# Side-chain changes in a minibinder against a bacterial nucleotidyl transferase domain

The binder covers a surface built from the target's C-terminal strands and loops, a neighbouring helix and a patch of charged side chains. The target is a bacterial polymerase nucleotidyl transferase domain-containing protein, and the binder is an 84-residue miniprotein. All structures and binding outcomes here come from prediction, not measurement.

Target sequence: MPLQRELTPEEVRHLLAGLLESLRKELGNNLTSVALFGSHARGDTHEGSDVDVLLICRDLPRGQCERQLAFLRAVDRMTPKTEGLRHRGRAWEWAPVLKTEAEARYHSPLYLDLTEDAVLLYDRGGFLAGVLDEMRSRMRELGSRRMPLPDGSWYWDLKPSYRPGELVTI

Starting binder: FTVEETVEDGLVRIRIDGIDPQDIDDIVVSDDDAPGAAATVDVTPDDDNSIDIDVRADDSSISPDDLYDFGLLLFRLAFSRRRR

In the starting model, the binder's first strand pairs with target V168 and I170. Binder D20, Q22 and D23 face the region around target K99 and E103, while the binder's second helix lies against target P109, Y155 and Y162. Each step alters the parent, meaning the best design so far.

## 1. R76Q and R82K

R76Q with R82K leaves predicted binding about unchanged. On the binder's second helix, R76 rests against target Y155 and forms a salt bridge with D157. Glutamine keeps both partners, reaching D157 through a hydrogen bond, which suggests that the charge is dispensable. In the following loop, K82 adds a contact with target S153. The parent is retained.

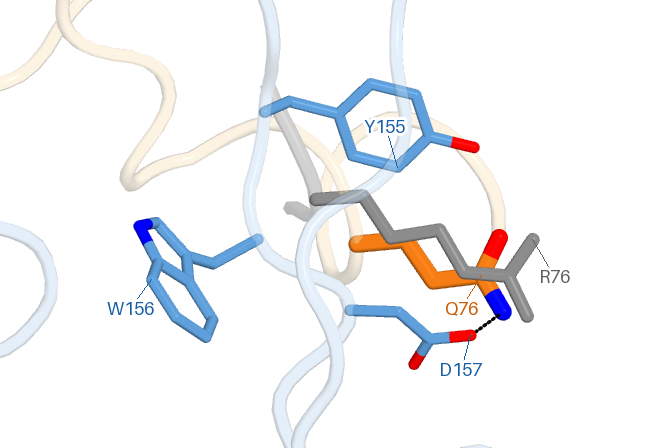
R76Q near target Y155, W156 and D157, with the old side chain in gray, the new one in orange and target residues in blue. Each close-up shows one of several predicted models, with close polar atoms joined by dashes; the text counts only contacts that most of the models share.

## 2. E4T and R76N

With E4T and R76N, the modelled binder appears to bind about as tightly as the parent. T4, on the first strand, touches target L167 as glutamate does. The shorter N76 stays against target Y155 and trades the D157 salt bridge for a hydrogen bond to the W156 backbone. Neither change is kept.

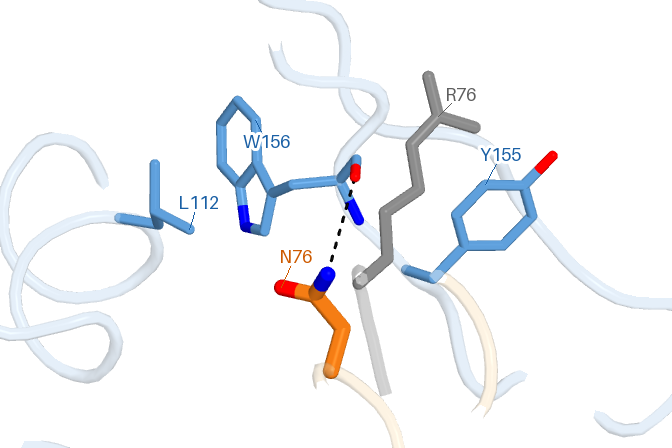
R76N near target L112, Y155 and W156, with the old binder laid onto the new pose.

## 3. F1L, F75Q and R76Y

F1L, F75Q and R76Y together likely leave complex formation unaffected in the model. Leucine gives up the contacts of F1 with target H107 and S108 but keeps P109 and the pairing with I170. Binder position 75 only grazes the target in either form. Y76 lies along target Y155 to D157 and hydrogen-bonds to D157, another workable substitute for arginine. The parent stands.

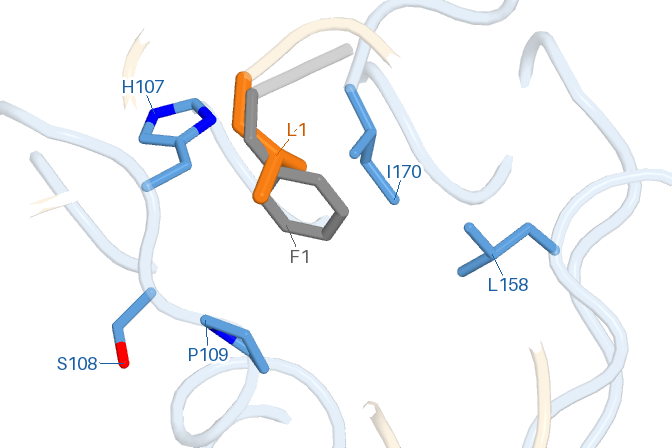
F1L beside target H107, S108, P109, L158 and I170.

## 4. T2Y and D23I

T2Y with D23I leaves computed binding much as it is. Y2 meets the same target residues as threonine, L167 and T169. On the first helix, I23 loses a salt bridge to target K99 and a hydrogen bond to S108, touching L110 instead. The binder shifts, and its D20 picks up S108, which may compensate. The changes are not carried forward.

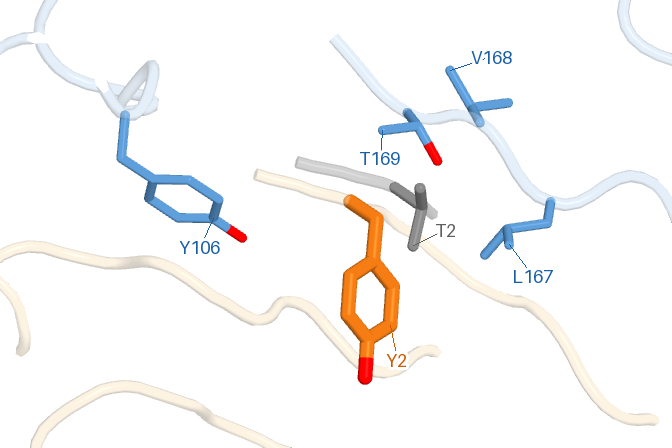
T2Y beside target Y106, L167, V168 and T169.

## 5. E5I, D20E and F79A

With E5I, D20E and F79A, the binder is expected to bind about as tightly. In a shifted pose, E20 loses the salt bridge to target K99, and A79 gives up the nonpolar contacts of phenylalanine with target P109, L112 and L158. I5, however, makes backbone hydrogen bonds with target Y162 and G165, possibly offsetting those losses. The parent remains.

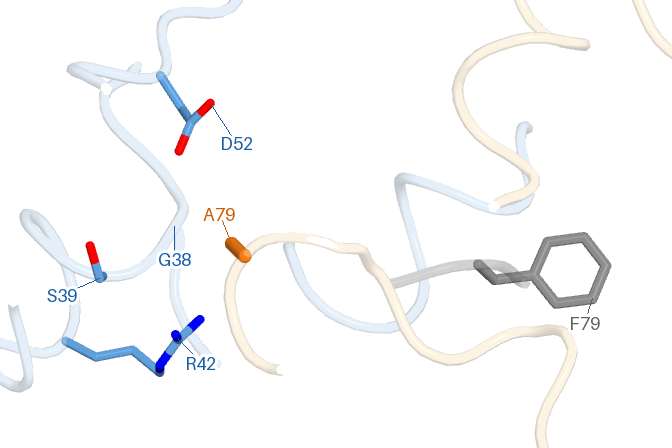
F79A near target G38, S39, R42 and D52, with the old binder laid onto the new pose.

## 6. T2S and Q22D

T2S and Q22D are predicted to leave complex formation essentially unaffected. S2 keeps target T169 but loses L167. On the first helix, Q22 hydrogen-bonds to target E103 and the L98 backbone, whereas the shorter aspartate hardly reaches the target. New backbone bonds from binder F1 and E5 may make up the difference. Neither change is adopted.

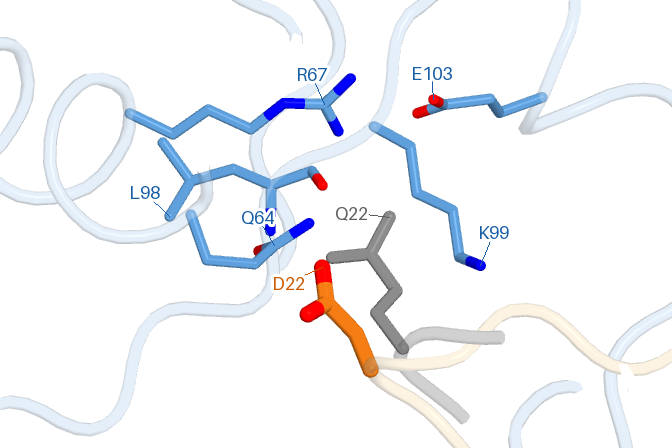
Q22D among target Q64, R67, L98, K99 and E103.

## 7. E5Y and L77Q

E5Y with L77Q leaves predicted binding roughly level. Y5 lies against target Y162 and P164 and forms backbone hydrogen bonds with Y162 and G165. On the second helix, Q77 loses the contact of leucine with target Y155, and binder L72 leaves Y162. Gains and losses may cancel, and the parent is retained.

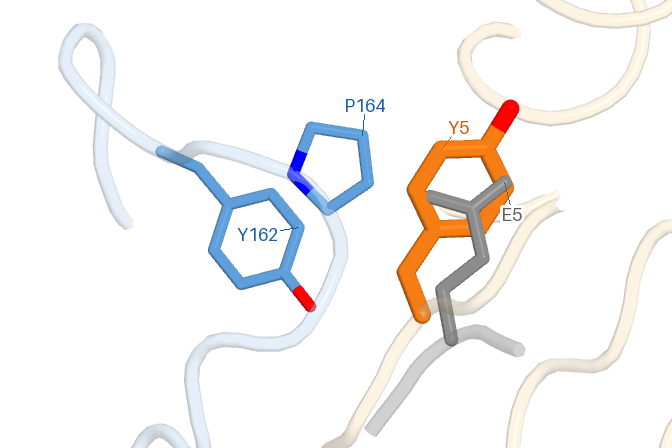
E5Y beside target Y162 and P164.

## 8. E4A, E5K and L72N

With E4A, E5K and L72N, modelled binding appears about as tight as before. A4 only brushes target L167, and N72 loses the contact of leucine with target Y162. K5 holds Y162 through packing and a backbone hydrogen bond, so position 5 seems to accept either charge. The pose shifts, bringing binder I27 onto target P109. The parent stands.

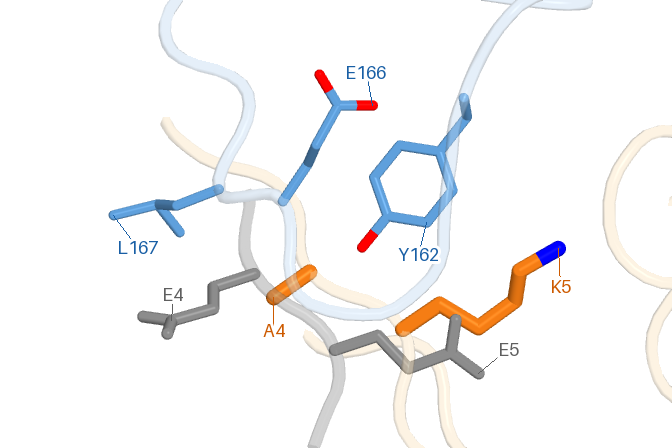
E5K and E4A beside target Y162, E166 and L167.

## 9. I14F and F79L

I14F with F79L likely favors complex formation, according to the prediction. Position 14, on the second strand, has no lasting target contact before or after. L79 keeps target P109 and L158 but loses L112, while binder Y68 and L72 leave target P164 and Y162. These contacts do not explain the gain, and neither change can be credited alone. This design becomes the parent.

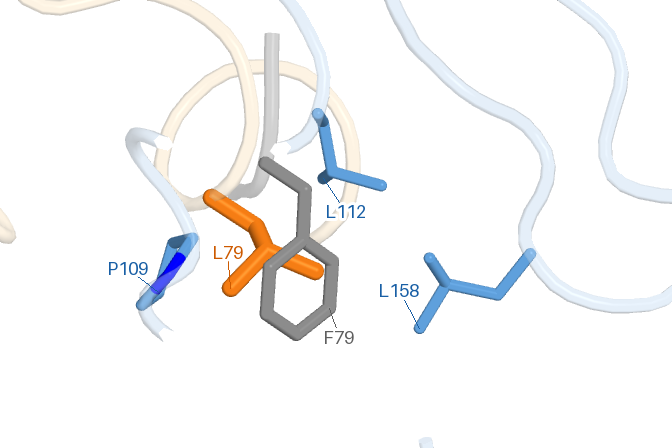
F79L beside target P109, L112 and L158.

## 10. Q22E and R76Q

Q22E with R76Q weakens predicted binding. Glutamate cannot donate hydrogen bonds as the Q22 amide does, and the bonds to target E103 and the L98 backbone disappear. Q76 stays on target Y155 but loses D157. R76Q is tolerated in step 1, making Q22E the likelier cause, although aspartate is tolerated there in step 6. The parent is kept.

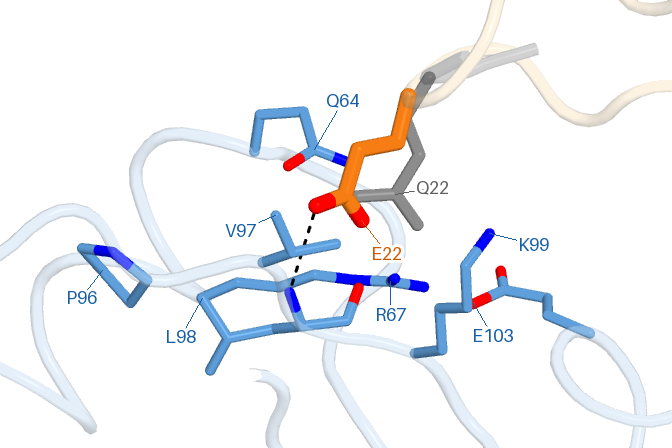
Q22E among target Q64, R67, L98, K99 and E103.

## 11. T2I and D20N

With T2I and D20N, the binder is predicted to bind far less tightly. In the parent, T2 touches target L167 and T169, and loop residue D20 forms a salt bridge with target K99. The variant cannot be placed reliably, so its contacts are unknown. Losing that bridge is an incomplete explanation, since step 5 tolerates the same loss. Both changes are dropped.

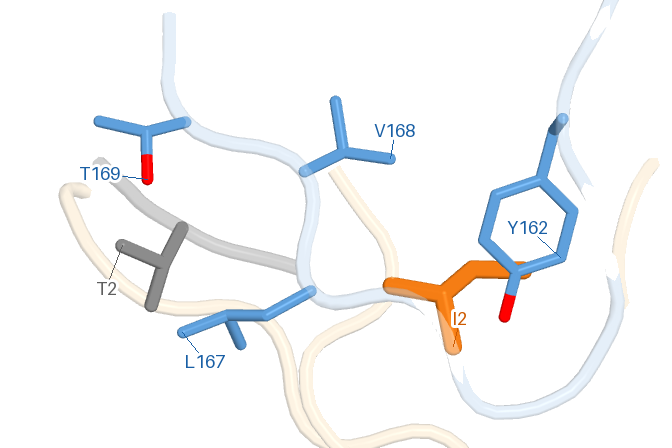
T2I near target Y162, L167, V168 and T169, with the variant laid onto the earlier design's pose.

## 12. V3I, E5S and R76Q

V3I, E5S and R76Q together likely favor complex formation in the model. The larger I3 keeps its backbone pairing with target V168 and adds packing against V168 and I170. The small, polar S5 fits close to the target loop, bonding to Y162 and G165 through both backbone and side chain. Q76 exchanges the salt bridge to target D157 for a hydrogen bond to the L158 backbone. The individual contributions are unresolved, and all three changes pass into the new parent.

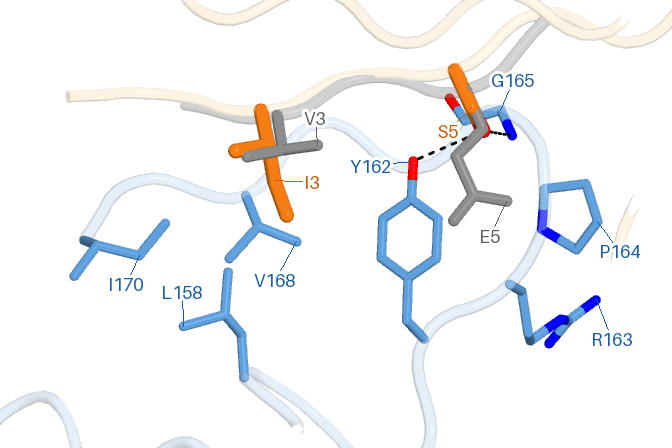
E5S and V3I beside target L158, Y162, P164, G165, V168 and I170.

## 13. Q76I and L77V

Q76I with L77V greatly weakens computed binding. Both positions lose target Y155, and isoleucine cannot replace the hydrogen bond from Q76 to the target L158 backbone. The binder shifts, and its L79 leaves target P109. Two adjacent β-branched residues may also suit the helix poorly. The parent remains.

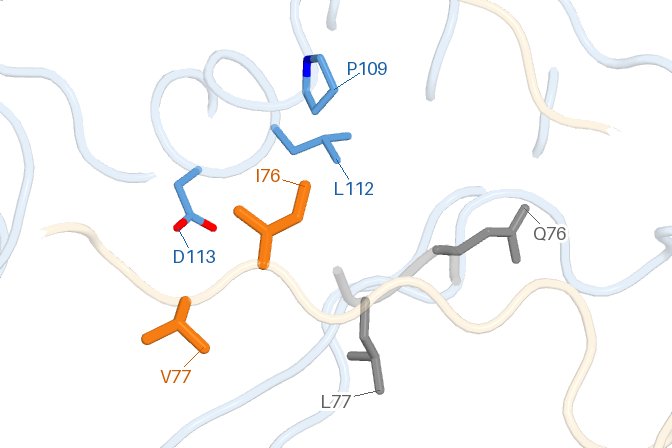
Q76I and L77V near target P109, L112 and D113, with the old binder laid onto the new pose.

## 14. S5A, Q76L and S80A

With S5A, Q76L and S80A, the modelled binder appears to bind much less tightly. A5 keeps its backbone bonds but lacks the hydroxyl that engages target Y162 and G165. L76 and A80 lose target Y155 and the hydrogen bonds to the L158 and W156 backbones, respectively. Removing three polar groups together plausibly explains the decline. None of the changes is kept.

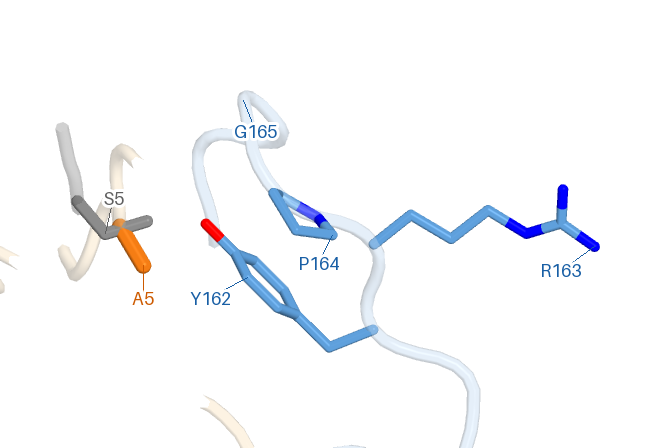
S5A beside target Y162, R163, P164 and G165.

## 15. F1K and Y68E

F1K with Y68E is predicted to strongly disfavor complex formation. In the parent, F1 sits among target H107, S108, P109 and I170, while Y68, on the second helix, rests on target P164. No dependable binding mode emerges for the variant. Charges probably suit these largely nonpolar contacts poorly, though either change could be responsible. The parent stands.

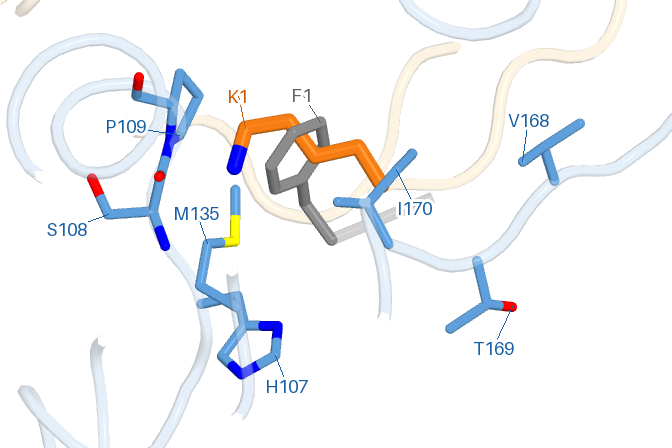
F1K near target H107, S108, P109 and I170, with the variant laid onto the earlier design's pose.

## 16. L77A, S80L and R82Y

L77A, S80L and R82Y sharply weaken predicted binding. A77 scarcely reaches target Y155. L80 touches Y155 and W156 but cannot make the serine's hydrogen bond to the W156 backbone, and binder Q76 trades the target L158 backbone for D157. Y82 gains target L110, yet the added nonpolar contact apparently fails to compensate. The parent is retained.

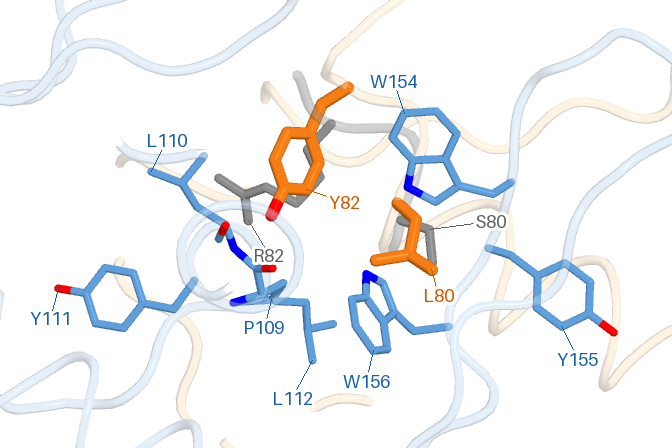
S80L and R82Y beside target P109, L110, Y155 and W156.

## 17. Q22R, L73M and L79E

With Q22R, L73M and L79E, the binder is expected to bind far less tightly. R22 forms a salt bridge with target E103 but loses the L98 backbone and approaches the like-charged R67. On the second helix, M73 keeps target Y155 and adds L149. E79 bonds to the target L110 backbone but places a charge against nonpolar P109. The pose shifts, and either new charge may contribute to the loss. The changes are discarded.

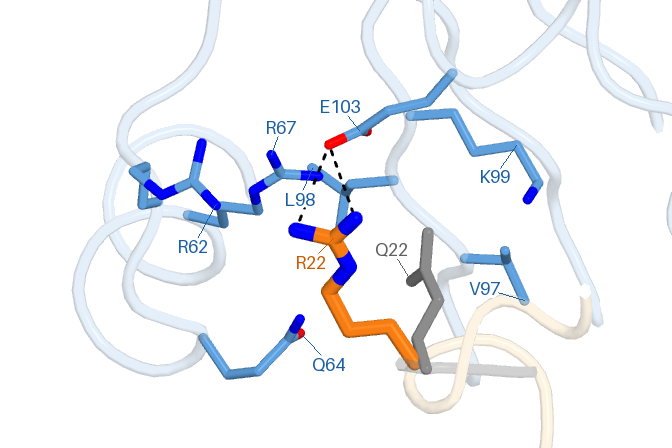
Q22R among target Q64, R67, L98, K99 and E103.

## 18. F1M and Y68F

F1M with Y68F likely favors complex formation in the model. M1 keeps target P109 and the pairing with I170, while releasing H107 and S108. F68, without the tyrosine hydroxyl, contacts target Y162 as well as P164. Binder Q22 gains hydrogen bonds to target Q64 and E103, though I3 loses its packing. The broader aromatic contact may help, but it is not tested alone. Both changes are kept.

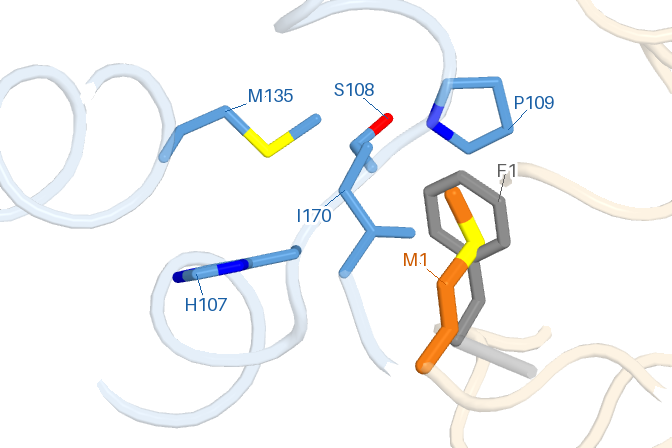
F1M beside target H107, S108, P109, M135 and I170.

## The resulting design

The best design is that of step 18, which is predicted with a confident interface and far stronger binding than the start. It carries F1M, V3I, E5S, I14F, Y68F, R76Q and F79L.

Final binder: MTIESTVEDGLVRFRIDGIDPQDIDDIVVSDDDAPGAAATVDVTPDDDNSIDIDVRADDSSISPDDLFDFGLLLFQLALSRRRR

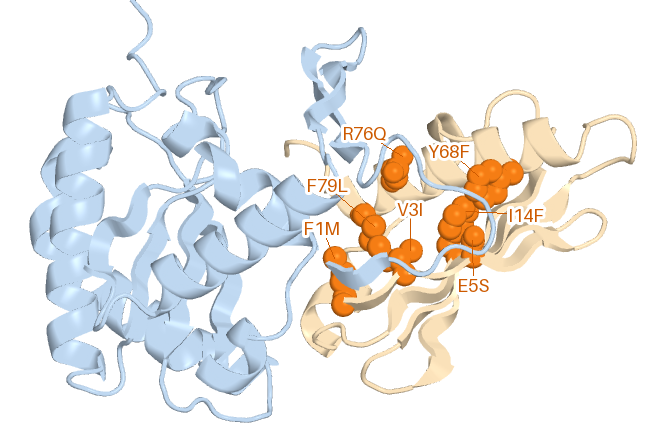
The final complex, with the target in pale blue, the binder in pale orange and side chains that differ from the start as orange spheres.

## What the target wants from a binder

Because the changes come in groups, single-position preferences remain inferences. The predictions favor a first strand paired with target V168 and I170, with nonpolar residues at binder positions 1 and 3. Position 5 tolerates varied side chains, with serine offering extra hydrogen bonds to target Y162 and G165. An aromatic residue at binder 68 suits target Y162 and P164, and leucine at 79 suits P109.

Along target Y155 to L158, the predictions favor side chains that both pack and hydrogen-bond, such as binder Q76 and S80, supported by L73 and L77 against Y155. A positive charge at 76 appears unnecessary. Near target K99 and E103, the best design retains binder D20 and D23 for salt bridges and a neutral Q22 for hydrogen bonds.

The predicted losses argue against aliphatic residues at binder 76 and 80, charges at 1, 68 and 79, glutamate or arginine at 22, and the combination of T2I with D20N.